# Worked problems in binding a CheW-like domain

The target is a CheW-like domain-containing protein from Deinococcus.

Target sequence: MTRLERRAARLAAPLDAQRPPVNALLLRVAGEEYAAPLAQLLEILPANLTALPRTAPHVAGLQVVRGELLGVLRADVLLTGRAHPPPRPGRVLVTAAGAGTCGLLVDDATDLVWVDDQLQPAPFHSPGVSGLTAAGLAVLDLHRLLHALPAPWRPAP

Starting binder sequence: MEISKEIFSKFFGKNKDGDEIYEQIQEYKNMYAEGEITEEELEKLLKQLAKEFEEYYKKKKNQ

Predicted complex (target, then binder):
């Protein structure tokens, strides 16, 4: 079943308590799967970026959204420390960033899932990873990920 | 949902060229808000700005 068909089926389901709950987005970055809490997501967009020269390595570019400009960062750089070949098409996750918003470029957004609140410590250190599920799925904290940038790139206190 | 100057500085670090790009981008946004251009024209202007800035940097590097 395609992602759209799964989403459509959930939206068409009767209003009863028997639907499985979901609280996270299943996504891919640099060939790895992650979950991002839905509570941290404002919007998910197809990527349509304008890259700017001489930006920091973690910057993907700008995207026009309903007449506003969204700054978009590379999740692959933030999570792994290095750039990977960009996906086509990618997805942009929109989240709150200080007083405004920021986008995160990911390879794909594939499904809605439920993630238990009891997470295991990750065997690797990544500032944007809250922990692992019992199945080994890394769960992101997008706000911590944004604050993990080097000092000149962090939001001002 | 707009880019604040504070967030925009994260793209270029602290330098004069980032400030100039920010100001030009604000002018394009104002033209859109006043109905002078469409969203597609805004996107096109942004892409043209990026190209012109890339050419500017290539010329500056060769000097």

Every structure and every change in binding described here is computed, not measured.

## 1. E6D, F12L, E39A and F53Y

Problem: The starting design is the first running best. Four swaps enter together. On helix 1, E6D shortens an acid and F12L trades an aromatic ring for a smaller greasy chain. On helix 3, E39A removes an acid and F53Y adds a hydroxyl to a ring. Does the set help?

Solution: The variant is less likely to bind, by the model, so the starting design stays. Neither version settles into a placement the model trusts, so there are no contacts to compare. Because the four swaps arrive together, the loss can't be pinned on any one of them.

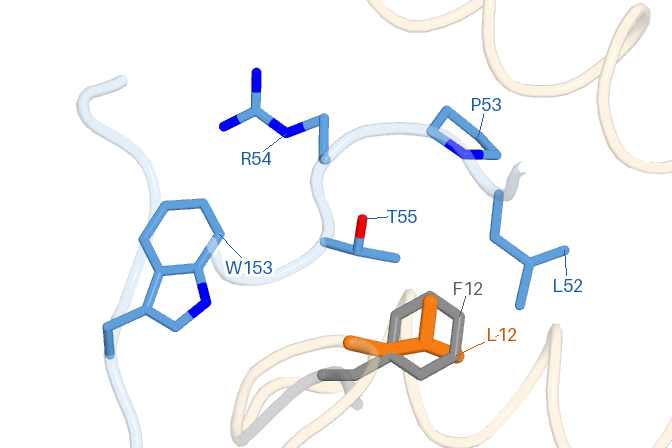
The swap F12L, with the old side chain in gray, the new one in orange and the target's L52, P53, R54, T55 and W153 in blue. These views use one predicted model apiece and draw its polar contacts as dashes; the description keeps to bonds found in a majority of the models.

## 2. K61D

Problem: Position 61 lies near the end of the binder's helix 3. K61D replaces a positive side chain with a negative one. What does reversing the charge do?

Solution: The swap is predicted to be beneficial, and D61 is carried forward in the new running best. The earlier design has no trusted placement, so K61's surroundings are unknown. With D61 the model does settle on one, and the aspartate forms a salt bridge with the target's R54. Opposite charges attract, which probably favors the acid here; a lysine would face R54 with a like charge.

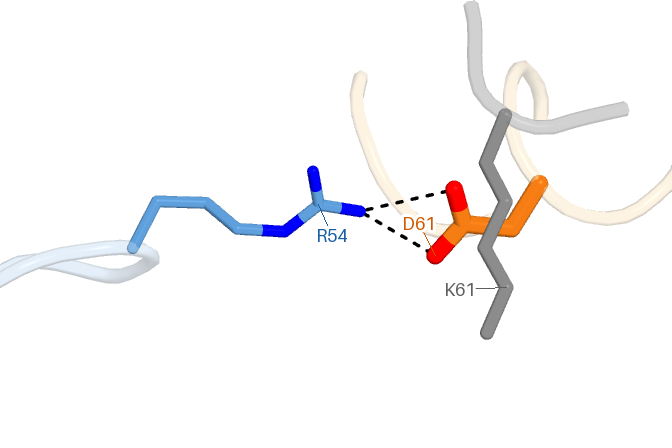
The swap K61D, shown with the target's R54.

## 3. E39K

Problem: E39 sits in the binder's helix 3. E39K is another charge reversal, this time from negative to positive. How does it fare against the running best with D61?

Solution: The predicted effect is strongly negative, and E39 is kept. In the running best, E39 lies against the target's V64 and R66, and its side chain hydrogen-bonds to the backbone of R66 and G67. With K39 the model no longer finds a placement it trusts. The likely reason is charge: the swap removes a negative group beside R66 and puts a positive one in its place.

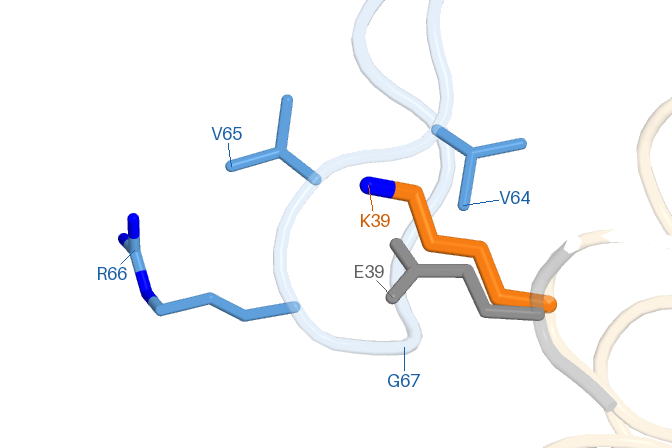
The swap E39K, shown with the target's V64, V65, R66 and G67.

## 4. D61L

Problem: The new D61 is tested again. D61L replaces the charged side chain with a greasy one of moderate size. Can leucine do the job at this end of helix 3?

Solution: This variant is expected to be a weaker binder, so D61 remains. The aspartate's salt bridge with the target's R54 disappears, and so does a dependable placement of the binder. Leucine carries no charge to pair with R54, which plausibly accounts for the loss.

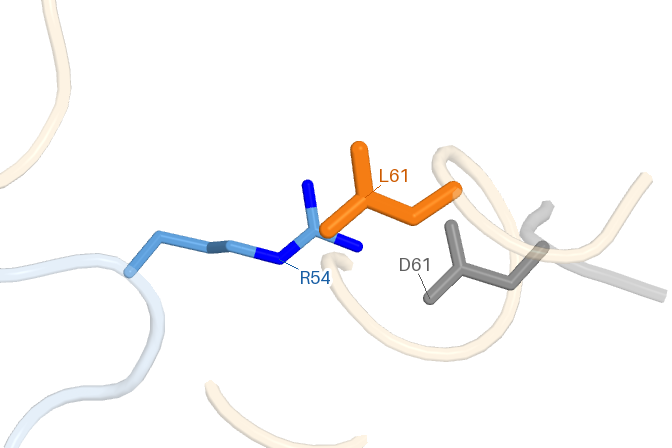
The swap D61L, with the variant laid onto the earlier design's pose, shown with the target's R54.

## 5. A50T

Problem: A50 is a small residue in the binder's helix 3. A50T makes it larger and adds a hydroxyl. Is there a use for the extra atoms?

Solution: By the model, binding becomes less likely, and A50 stays. The alanine makes only light contact with the target's T50, A51, L52 and P53. Once it is threonine, no trustworthy placement remains to inspect. A tentative reading is size: a side chain this close to the target loop may have little room to grow.

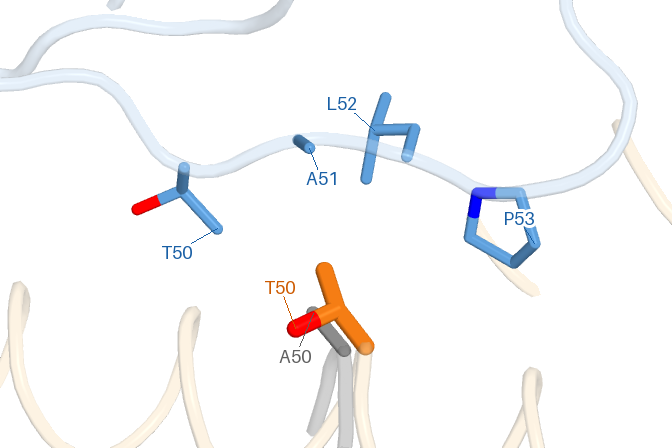
The swap A50T, shown with the target's T50, A51, L52 and P53.

## 6. F53Y

Problem: F53 is an aromatic residue in the binder's helix 3. F53Y, one of the swaps in the first variant, now comes alone. What does one added hydroxyl change?

Solution: The swap is predicted to be neutral, and the running best keeps F53. Phenylalanine and tyrosine both rest against the target's P53. The aromatic ring that makes this contact is present either way, which probably explains why so little changes.

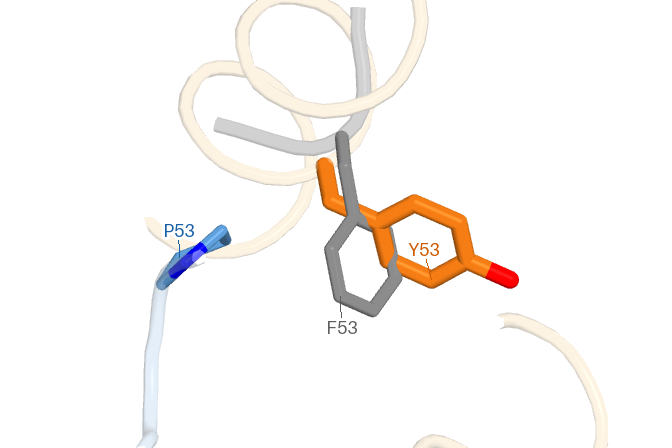
The swap F53Y, shown with the target's P53.

## 7. K10S

Problem: K10 belongs to the binder's helix 1. K10S exchanges a long, positively charged side chain for a short, polar one. Does the binder miss the lysine?

Solution: The variant is more likely to bind, by the model, and S10 joins D61 in the running best. The contacts don't say why. Lysine and serine alike only graze the target's W153, and elsewhere the binder's F12 gives up its contact with L52.

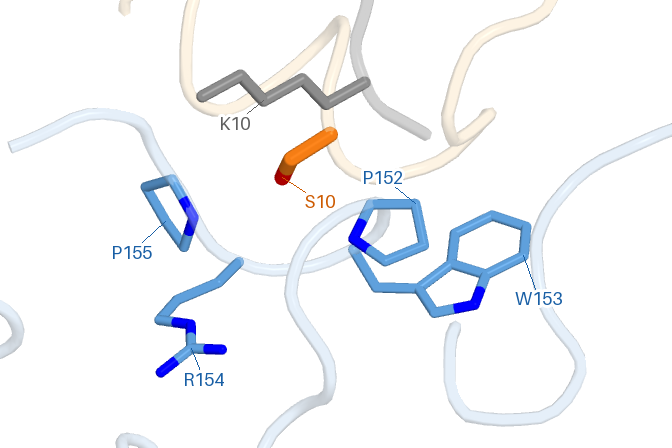
The swap K10S, shown with the target's P152, W153, R154 and P155.

## 8. Y32F

Problem: Y32 is in the binder's helix 2. Y32F removes its hydroxyl and leaves the ring. Does the hydroxyl matter?

Solution: The predicted effect is close to nil, so Y32 is retained. Either residue lies against the target's G67, while the binder's F12 picks up contact with L52. The ring seems to supply what this position offers, with or without the hydroxyl.

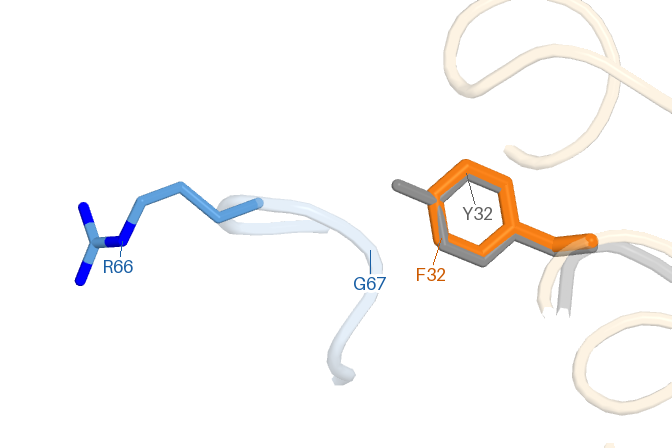
The swap Y32F, shown with the target's R66 and G67.

## 9. F11I

Problem: F11 is an aromatic residue in the binder's helix 1. F11I keeps the position greasy but replaces the ring with a smaller, branched chain. Is greasiness enough?

Solution: The swap is predicted to be highly deleterious, and F11 stays. F11 rests against the target's T55, V59 and G71, and its backbone hydrogen-bonds with that of A56. I11 keeps the backbone bond and the contacts with T55 and V59, but exchanges G71 for W153. Nearby, the binder's F8 loses L52, while F12 moves from R54 to L52. Isoleucine probably fills this part of the interface less well than a broad ring.

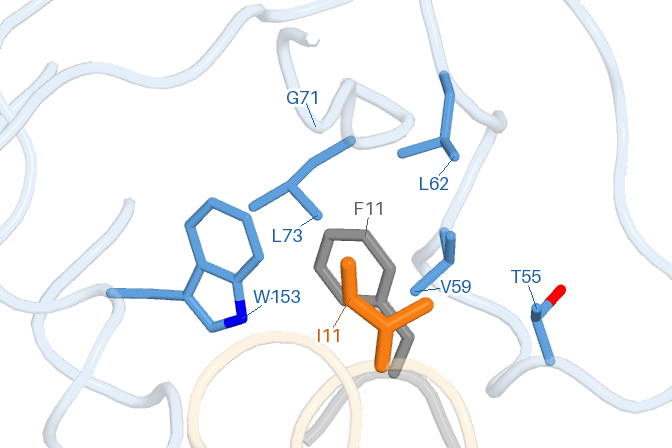
The swap F11I, shown with the target's T55, V59, L62, G71, L73 and W153.

## 10. L46F

Problem: L46 lies in the binder's helix 3. L46F introduces a larger, aromatic side chain. Is more surface here a gain?

Solution: This is expected to be a weaker binder, so L46 remains. The leucine lightly touches the target's T50, L62, V64 and L69. The phenylalanine sits more firmly against T50, L52 and L62, and the binder's M1 gains E68. In exchange, K29 loses L69, L42 loses V64, and K47's side chain loses its hydrogen bond to the backbone of L49. The bulkier ring may be crowding its neighbors out of their contacts.

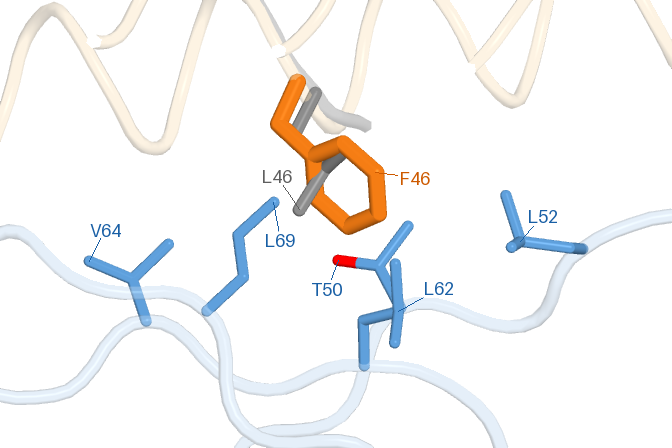
The swap L46F, shown with the target's T50, L52, L62, V64 and L69.

## 11. E2A

Problem: E2 is in the loop at the start of the binder. E2A cuts its acidic side chain down to a methyl group. What is lost with the charge?

Solution: Little, by the model: binding is about as likely as before, and E2 is kept. The glutamate merely brushes the target's E68, and the alanine brushes E68 and L69. The binder's F12 also gains L52. With such slight contact to begin with, there was probably not much to lose.

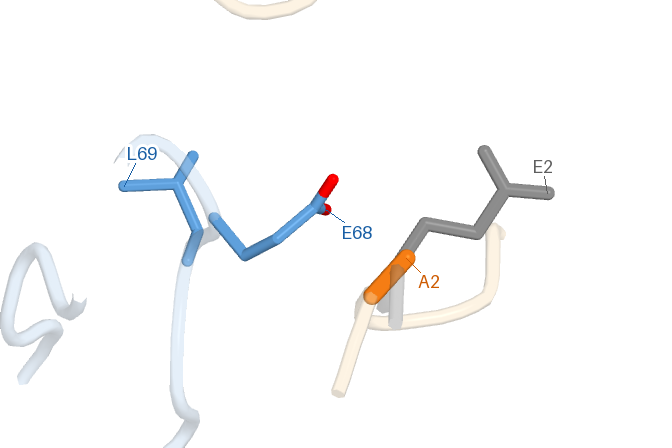
The swap E2A, shown with the target's E68 and L69.

## 12. E39F

Problem: Position 39 in helix 3 returns. E39F replaces the acid with a large, uncharged aromatic ring. Could a ring stand in for the glutamate?

Solution: The variant is much less likely to bind, by the model, and E39 is kept again. The whole binder shifts on the target. E39 rests against V64 and R66; F39 rests against R66 and G67. M1 gains E68, F12 trades R54 for L52, and E43's side chain gains a hydrogen bond to the backbone of G67, while F8 loses L52 and K29 loses L69. As with lysine, the negative charge beside R66 is gone, which is the likeliest common cause.

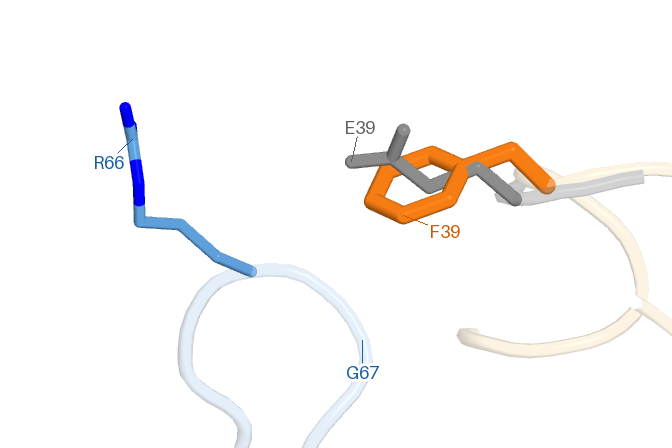
The swap E39F, with the old binder laid onto the new pose, shown with the target's R66 and G67.

## 13. L42Q

Problem: L42 is a greasy residue in the binder's helix 3. L42Q makes it polar but uncharged, at similar size. How does the interface take it?

Solution: The swap is predicted to be neutral, so L42 stays in the running best. Both residues lie against the target's V64 and G67, and Q42's side chain adds a hydrogen bond to the backbone of G67. Elsewhere Y32 gains R66, M1 loses T101 and K29 loses L69. The new hydrogen bond may roughly repay the loss of a greasy side chain.

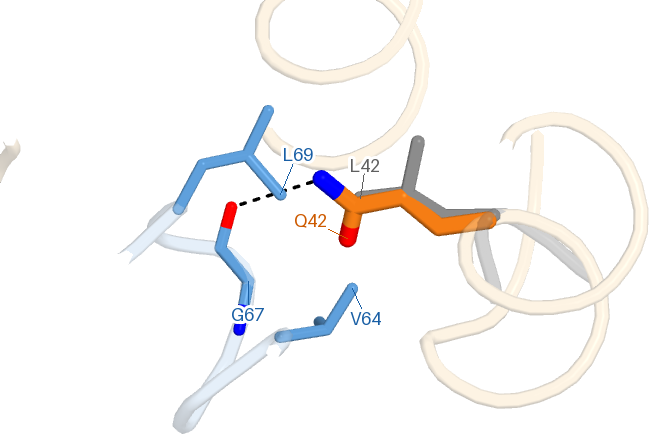
The swap L42Q, shown with the target's V64, G67 and L69.

## 14. I25L

Problem: I25 is in the binder's helix 2. I25L keeps the same atoms but moves the branch point farther along the chain. Can so small a change register?

Solution: The predicted effect is positive, and L25 joins S10 and D61 in the running best. Its own contacts offer no clear explanation, since isoleucine and leucine both rest against the target's L69. The other recorded difference is that the binder's F12 leaves R54 for L52.

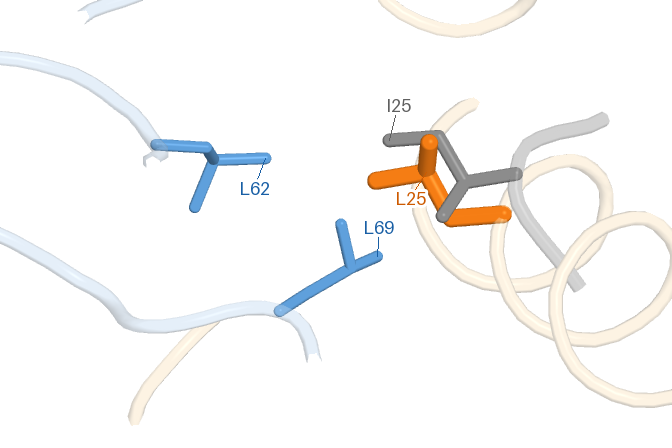
The swap I25L, shown with the target's L62 and L69.

## 15. Y57F

Problem: Y57 sits in the binder's helix 3. Y57F strips the hydroxyl from its ring. Does the running best depend on it?

Solution: The model sees no real difference, and Y57 is retained. Tyrosine and phenylalanine both lie against the target's P53 and R54, and the binder's F12 gains R54. In this design the shared ring appears to be sufficient.

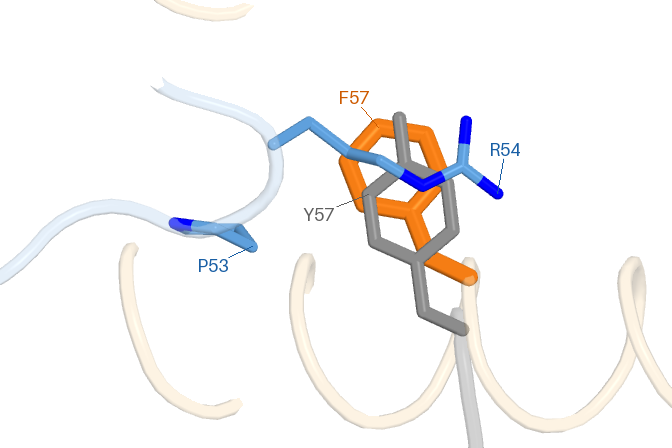
The swap Y57F, shown with the target's P53 and R54.

## 16. E2T, F11W, A33K and L46V

Problem: Four swaps come together. E2T puts a small polar residue in the first loop, F11W enlarges a ring on helix 1, A33K adds a positive charge on helix 2, and L46V trims a greasy chain on helix 3. What is the net effect?

Solution: The set is expected to make a stronger binder, and all four swaps are carried forward. E2 only grazes E68, whereas T2 lies against L69 and L70, pairs backbone to backbone with L69, and hydrogen-bonds through its side chain to the backbone of L69, G71 and T101. W11 keeps F11's contacts with V59, G71 and L73 and its backbone bond with A56, and adds L62. V46 keeps T50 but drops L62, which L25 now reaches; K29 loses L69. Position 33 has no steady target contact before or after. T2 shows the largest gain in contacts, but nothing here separates its share from the others'.

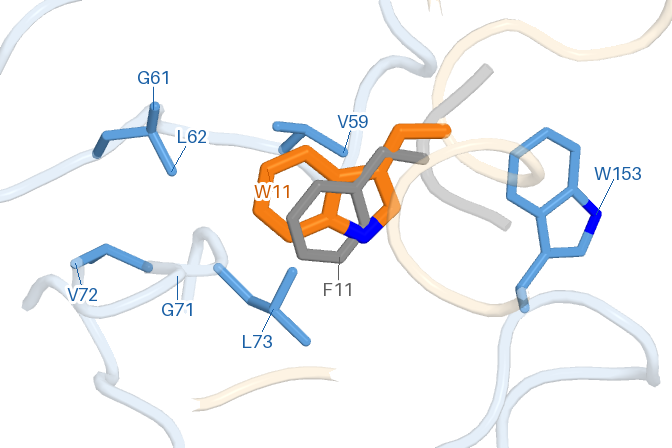
The swap F11W, shown with the target's V59, G61, L62, G71, V72, L73 and W153.

## 17. Y57F

Problem: The same helix 3 swap returns, now on a running best that carries T2, W11, K33 and V46. Does the changed background alter the answer?

Solution: It does: this time the variant is less likely to bind, by the model, so Y57 stays. Position 57 still rests against the target's P53 and R54. The differences lie elsewhere. T2 loses its backbone pairing with L69, its contact with L70 and its side-chain bond to the backbone of G71, while I3 gains G71, W11 gains L52 and F12 gains R54. The contacts at 57 don't explain the result, and the hydroxyl's value seems to depend on the rest of the design.

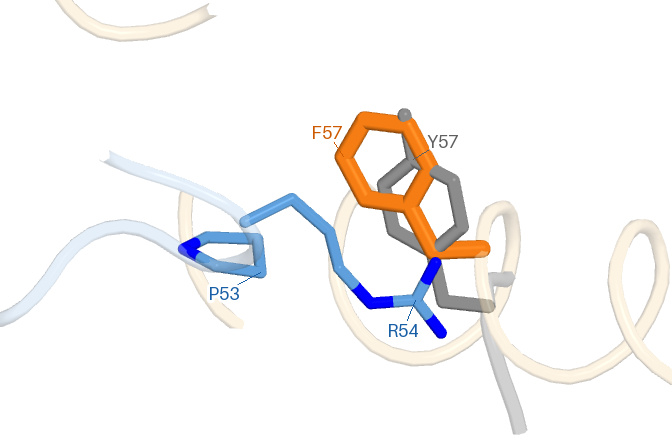
The swap Y57F, shown with the target's P53 and R54.

## 18. F12K

Problem: F12 is an aromatic residue in the binder's helix 1. F12K replaces it with a long, positively charged chain. Can lysine take its place?

Solution: The swap is predicted to be strongly deleterious, and F12 is kept. F12 rests against the target's L52 and T55; K12 holds no steady contact, and the binder shifts. E6 gains W153 and I7 gains V59 and W153, but T2 loses its contact with L70 and both its backbone and side-chain bonds to L69. A charged chain is probably a poor substitute for a greasy ring beside L52.

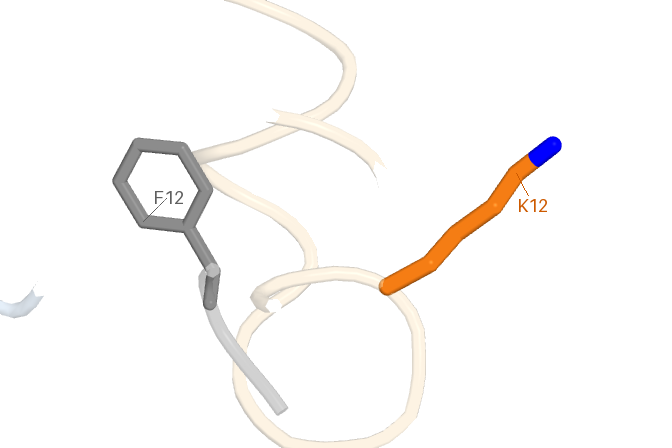
The swap F12K, with the old binder laid onto the new pose and no target residue close enough to be drawn.

## The overall best

The best design is the one from variant 16. It carries E2T, K10S, F11W, I25L, A33K, L46V and K61D, and is predicted to bind far better than the starting design.

Final binder sequence: MTISKEIFSSWFGKNKDGDEIYEQLQEYKNMYKEGEITEEELEKLVKQLAKEFEEYYKKKDNQ

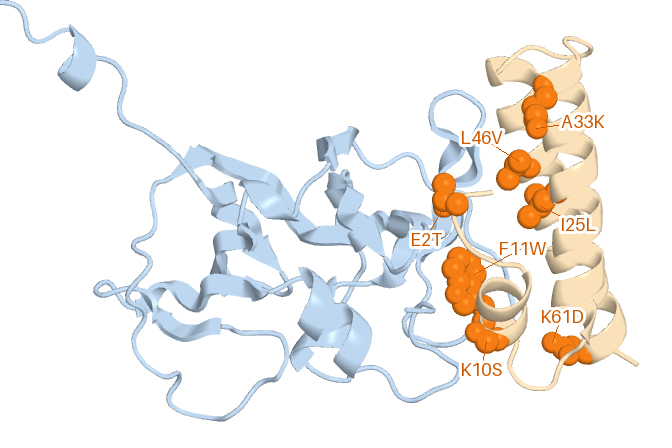
The whole final complex, with the target in pale blue, the binder in pale orange and the side chains that differ from the start as orange spheres.

## What this target wants from a binder

The predictions favor acids opposite the target's arginines. Position 39 wants glutamate beside R66: lysine and phenylalanine both fare much worse. Position 61 wants aspartate, which pairs with R54; lysine and leucine both do worse.

On helix 1, the predictions favor broad aromatic rings. Position 11 suffers badly with isoleucine, and tryptophan appears in the best design, though only as part of a set. Position 12 wants a greasy ring against L52 and T55, and lysine there is costly. Position 53 accepts either phenylalanine or tyrosine against P53, and position 32 accepts either against G67. At 57 tyrosine is the safer choice, since phenylalanine is neutral in one background and worse in another.

Elsewhere on helix 3, restraint in size is favored. Threonine at 50 and phenylalanine at 46 both do worse, while valine at 46 belongs to the successful set. Position 42 tolerates leucine or glutamine. In the first loop, threonine at 2 makes many bonds to the target's strand backbone, but its own contribution is untested. Serine at 10 and leucine at 25 are favored for reasons the contacts don't reveal.

What to avoid, then, is positive charge near R54 or R66, loss of the rings on helix 1, and added bulk at positions 46 and 50.